The starting design is a 77-residue minibinder that lays three helices and their neighbouring loops against a glutathione S-transferase from Alphaproteobacteria.

Target sequence: MTLKLYHCPRTRSIRVYWALEELGLDYEIEPVPFDRAWFRSPEWRALSPVGKVPVFFDGEERLIESVAVIHYLAEKYAEGKLARRPTDSDYGQFLQWLHFGEAGVGPYVTMLIAQTRLLPPEQRLEPMKQWAIAETKNCCAFIEQSLEGKQFILGDEFSLADISLGYALYLVKISGEAQNILGPRTQEYFARLAARPAWKKASAA

Starting design: SRRRRGVMTPDDRKLDAYVDSLLARGNLTFKEYMNLVFDFAEAEGIRLSMDDVLWAMADWADATGDTKPLDIYSFLR

The binder's helix 2 rests on target L125, P127, M128 and W131, and its helix 3 meets a hydrophobic patch that includes target M111 and W131. Helix 4 reaches from target R36 and F39 across to L118 and L119. Every structure and binding effect described here is computed, so however plausible, none is a measurement. Each design makes one or two substitutions in the best binder so far, called the incumbent.

The F75→M variant probably binds about as strongly as the starting design. In helix 4, F75 packs against target R36 and F39, while methionine touches only R36. A flexible hydrophobic side chain seems an adequate stand-in for the ring, but the incumbent stays.

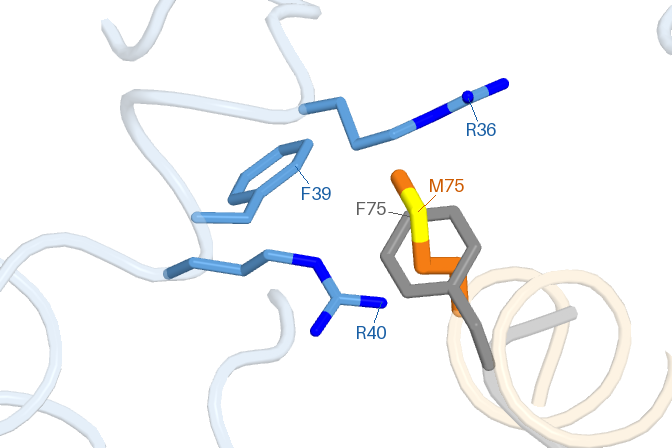
F75→M beside target R36, F39 and R40, with the old side chain in gray, the new one in orange and target residues in blue. These views use one predicted model apiece and draw its polar contacts as dashes; the description keeps to bonds found in a majority of the models.

In a word, the prediction for L48→N is worse. L48 lies in the loop between helices 2 and 3 and makes a backbone hydrogen bond to target W131. With asparagine, the complex has no reliable pose. Since either residue offers the same backbone, leucine may matter for holding the loop in shape.

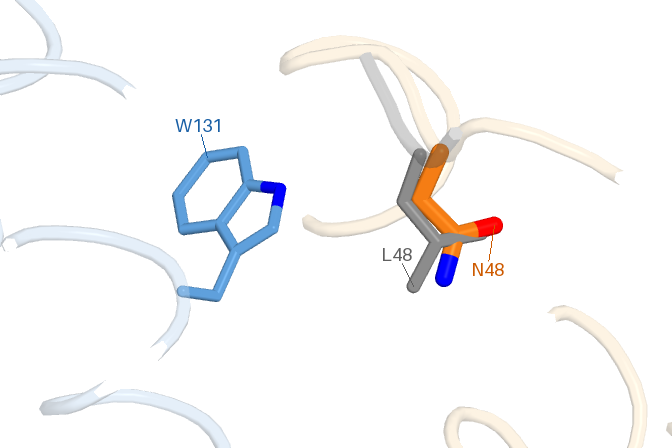
L48→N near target W131.

With L48→Q and F75→K together, the interface is predicted to bind worse. The binder cannot be placed with confidence, leaving the hydrogen bond to target W131 and the packing on R36 and F39 in doubt. A second polar replacement at 48 could be responsible, as could a positive lysine near target R36.

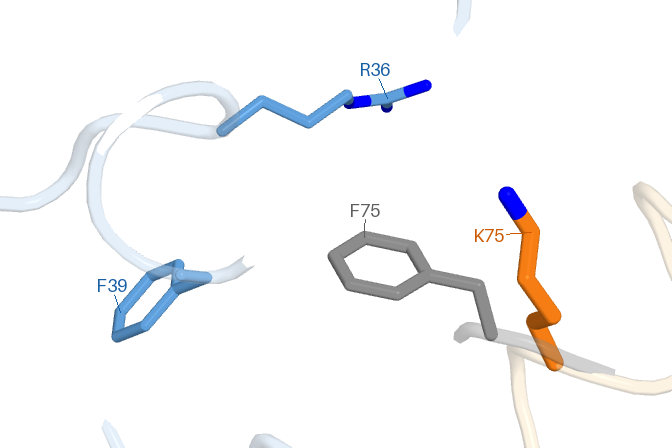
F75→K beside target R36 and F39.

The interaction made by the M34→S, R77→K variant is expected to lose strength against the incumbent. M34 in helix 2 packs on target L125, and the terminal R77 makes a backbone hydrogen bond to target K52. The new pose is uncertain. Serine gives up much hydrophobic surface whereas lysine keeps the charge, so M34→S is the likelier cause, though neither is tested alone.

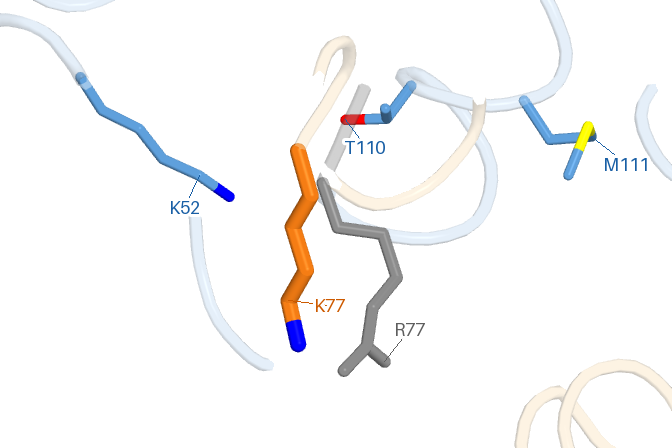
R77→K near target K52, T110 and M111.

What M50→Q and L76→T do to predicted binding is weaken it greatly. M50 in helix 3 nestles among target P107, Y108, M111 and W131, while L76 in helix 4 covers A114 and L118. No dependable pose emerges. Both substitutions bring polar groups to greasy surfaces, where shedding water would probably cost more than it returns.

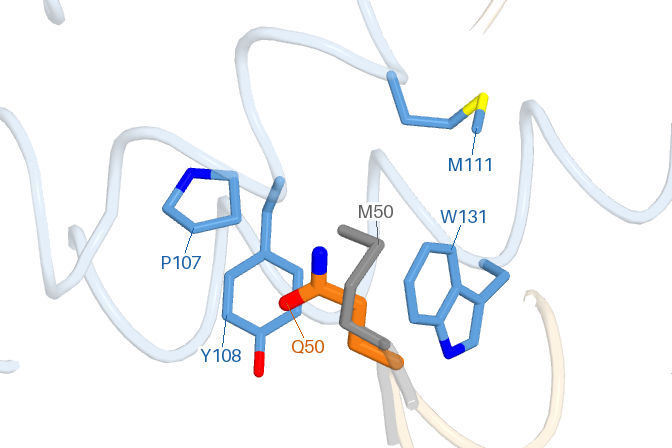
M50→Q among target P107, Y108, M111 and W131.

The D39→Y variant probably binds far more strongly. The aspartate in helix 2 has no lasting contact with the target, but tyrosine packs on target P127, and binder I72 also picks up target R36. Aromatic rings stack well against proline, which plausibly explains the gain. This design becomes the incumbent.

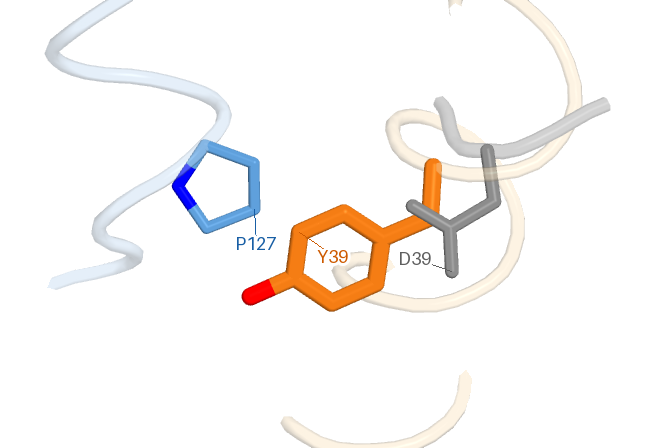
D39→Y beside target P127.

Summed up in a word, the forecast for D66→N with F75→M is better. Loop position 66 makes no steady contact before or after. In this incumbent F75 touches only target F39, whereas methionine reaches F34, R36 and F39. Elsewhere, binder K31 gains a hydrogen bond to the backbone of target E122, binder D71 forms a salt bridge with R40, and binder I72 reaches L118. Binder Y73 lets go of target L119, and R77 of M111.

F75→M alone was neutral earlier, so the gain could come from D66→N, from the pairing, or from the context that Y39 provides. Both substitutions are carried forward.

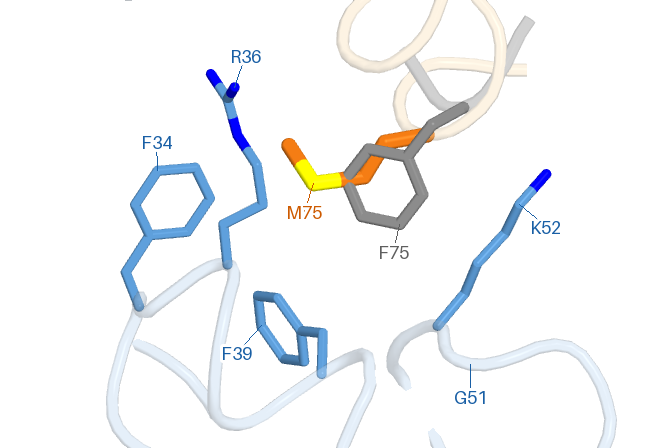
F75→M among target F34, R36, F39, G51 and K52.

For the N35→K variant, the modelled interface binds far worse. N35 in helix 2 sits against target P127, and with lysine there the binder finds no convincing position. A long, charged side chain may simply not fit where the compact asparagine does.

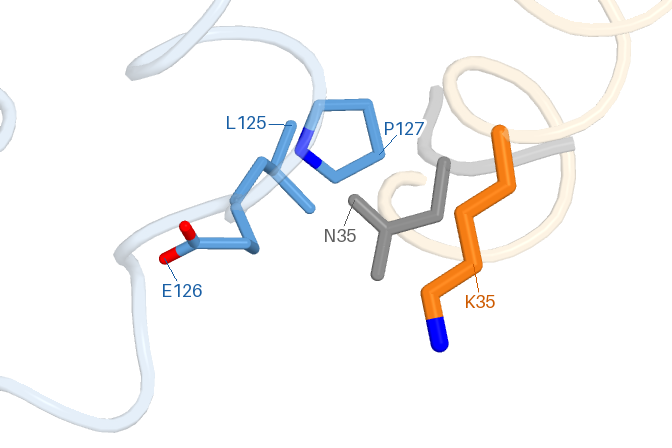
N35→K near target L125, E126 and P127.

The interaction made by the I72→L variant is predicted to lose strength. From helix 4, isoleucine spans target R36, L118 and L119, but leucine keeps only L119. The K31 hydrogen bond and D71 salt bridge disappear, as does a backbone hydrogen bond from binder L76 to target R12. The two side chains are isomers, so shape appears to count as well as hydrophobicity.

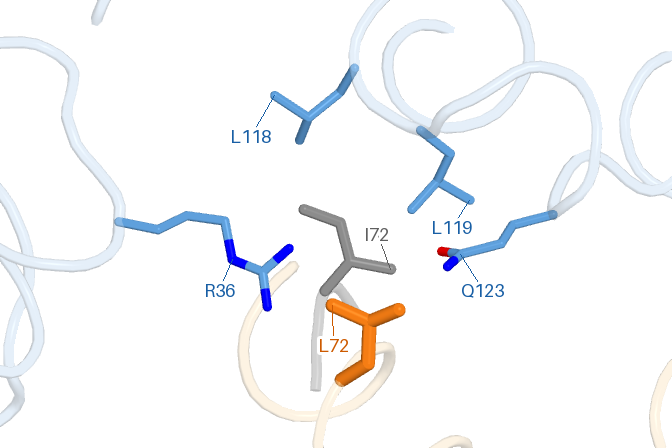
I72→L near target R36, L118, L119 and Q123.

What V7→P does to computed binding is leave it much as it is. Position 7 lies in the binder's opening loop, and neither residue holds a contact with the target. The stiffer proline appears tolerated, but it is not adopted.

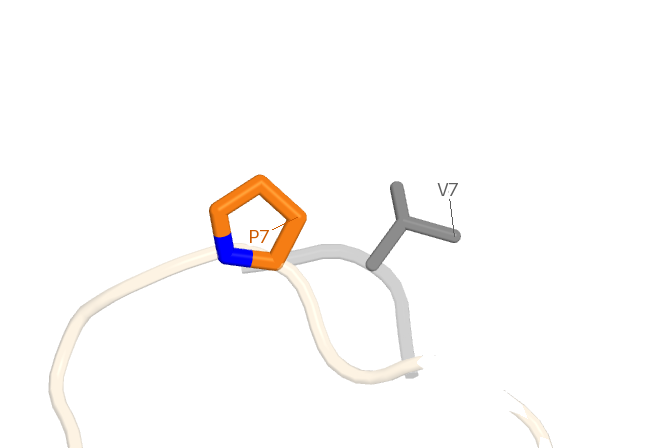
V7→P, with no target residue close enough to draw.

The variant with N66→D and I72→S probably binds far less strongly. Position 66 still makes no steady contact. Serine at 72 only grazes target R36 and abandons L118 and L119, although binder Y73 regains L119. The same three polar links vanish as with I72→L. Lost packing at 72 is a natural explanation, but restoring the aspartate at 66 may contribute.

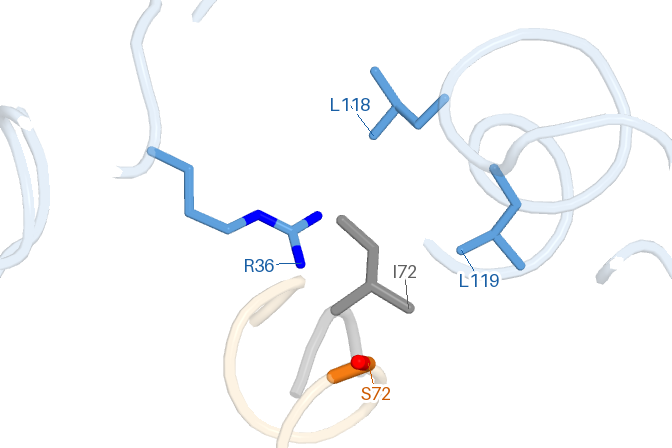
I72→S near target R36, L118 and L119.

If one word must cover the prediction for D16→E, it is neutral. This helix 1 position stays clear of the target with either residue, and the substitution keeps the charge while adding just one carbon. The incumbent stands.

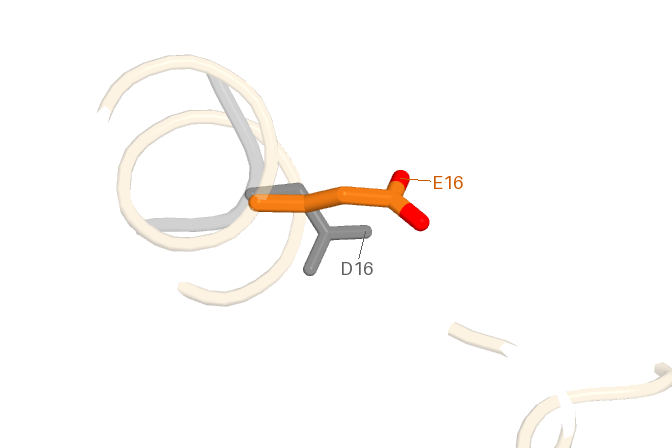
D16→E, with no target residue within drawing range.

With N35→Q and F38→Y, the interface is expected to bind far worse. Both belong to helix 2, where N35 touches target P127 and F38 packs against P127, M128 and W131. The variant cannot be reliably positioned. Each substitution adds a little bulk, and the tyrosine hydroxyl may lack a partner, so either could upset a snug fit.

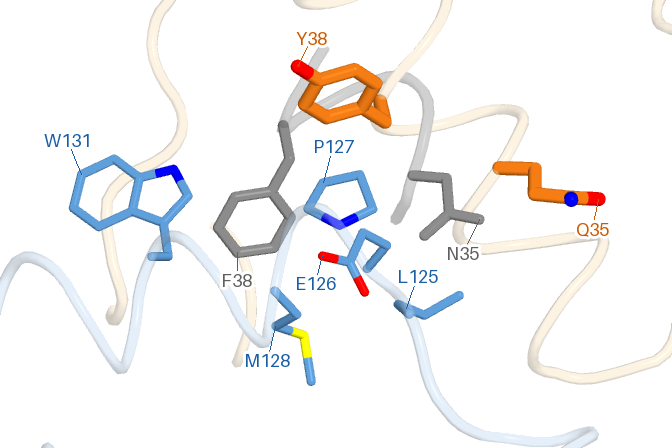
N35→Q and F38→Y beside target L125, E126, P127, M128 and W131.

The interaction made by the Y73→F variant loses a great deal of predicted strength. Y73 in helix 4 packs on target M111 and M128 and hydrogen-bonds to Q115. Phenylalanine lacks only the hydroxyl, yet the pose becomes uncertain. That points to the bond with Q115 as an anchor, a polar match amid hydrophobic packing.

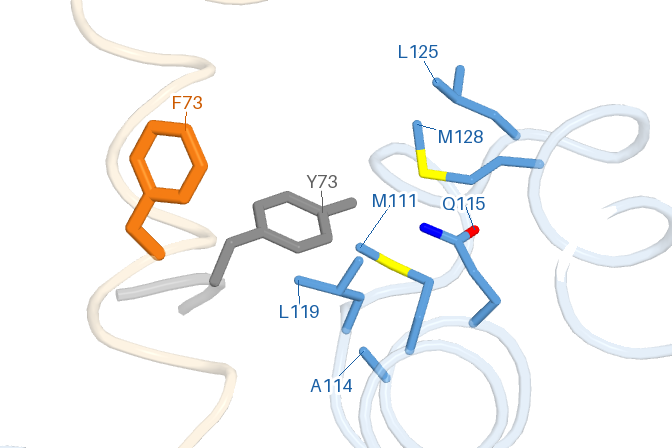
Y73→F among target M111, A114, Q115, L119, L125 and M128.

What V53→M does to modelled binding is weaken it sharply. Valine in helix 3 rests on target W131, and methionine touches both W131 and M128. Binder Y73 also regains target L119, but binder M50 loses Y108, and the K31 hydrogen bond and D71 salt bridge break. The longer side chain probably nudges the binder out of position, so an added contact need not be a gain.

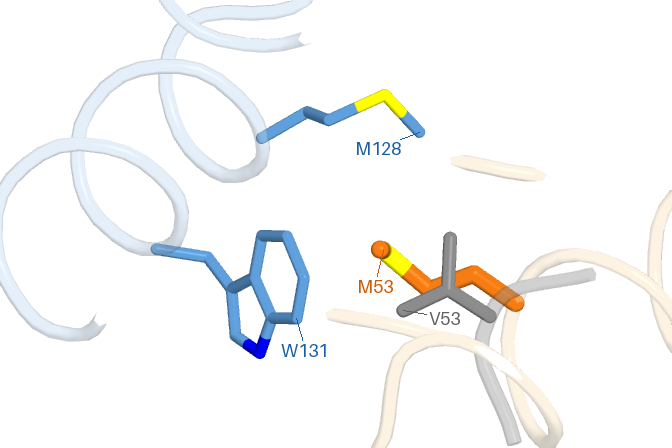
V53→M beside target M128 and W131.

The variant with Y39→M and R77→D probably binds far less strongly. Methionine fails to keep the tyrosine's contact with target P127, while aspartate trades the backbone hydrogen bond to target K52 for a salt bridge. Binder L48 gains packing on target W131, but K31 loses E122 and I72 loses L118. Given the earlier effect of D39→Y, losing the ring is a likely cause, though R77→D may share the blame.

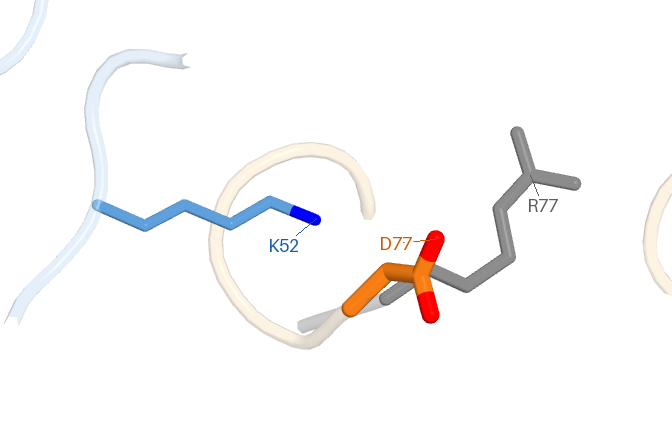
R77→D beside target K52.

In short, Y73→L with L76→Q is predicted to be much worse. In the incumbent, Y73 bonds to target Q115 and packs on M111 and M128, while L76 covers T110, A114 and L118 and makes its backbone bond to R12. The variant yields no trustworthy pose. Leucine cannot replace the tyrosine's hydrogen bond, and glutamine presumably suits the largely nonpolar site poorly.

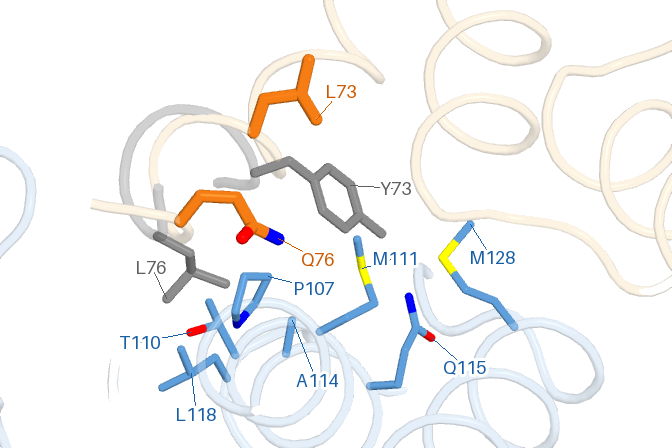
Y73→L and L76→Q near target P107, T110, M111, A114, Q115, L118 and M128.

For the D59→N variant, the computed interface binds better. Neither residue at this helix 3 position keeps a contact with the target, so contacts do not explain the result. Removing a negative charge might alter long-range electrostatics or the binder's own fold. The substitution is kept.

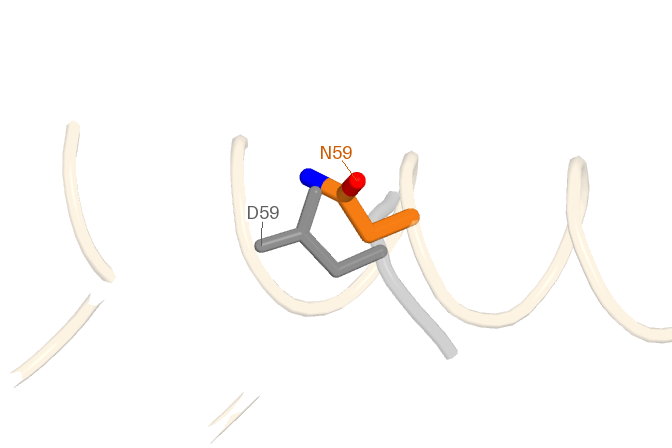
D59→N, with no target residue near enough to show.

This design is the best overall, carrying D39→Y, D59→N, D66→N and F75→M. It is predicted to bind far better than the starting design, and its interface is modelled with confidence.

Final design: SRRRRGVMTPDDRKLDAYVDSLLARGNLTFKEYMNLVFYFAEAEGIRLSMDDVLWAMANWADATGNTKPLDIYSMLR

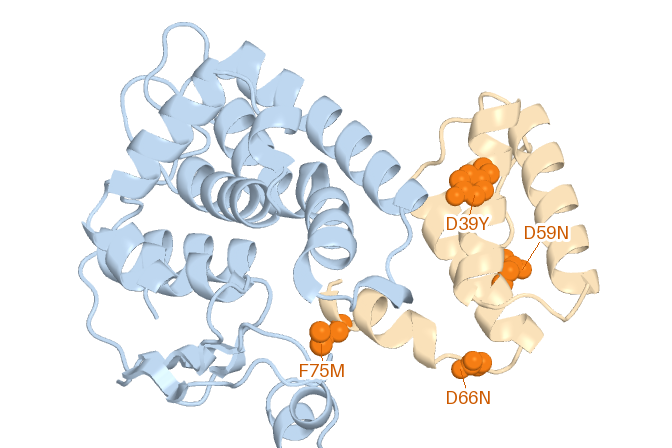
The whole final complex, with the target in pale blue, the binder in pale orange and the side chains that differ from the start as orange spheres.

For this target, the predictions favor closely fitted hydrophobic packing held by a few polar links. Around target P127, M128 and W131, they favor an aromatic ring at binder position 39, the compact N35 and the small V53. In helix 4, they favor isoleucine at 72 against target L118 and L119, and tyrosine at 73 with its hydroxyl available to Q115. Methionine serves at 75 beside target F34, R36 and F39, and leucine is preferred at loop position 48. Binder M34, F38, M50 and L76 look worth keeping nonpolar, though each was changed only alongside another residue.

At the edges, the best models keep binder K31 bonded to the target backbone and salt bridges from binder R47 and D71 to target E135 and R40. Away from the interface, asparagine is favored over aspartate at 59, and possibly at 66. The predictions argue against longer side chains at 35 and 53, polar replacements on the hydrophobic patches, and assuming that a conservative substitution at 72 or 73 is harmless.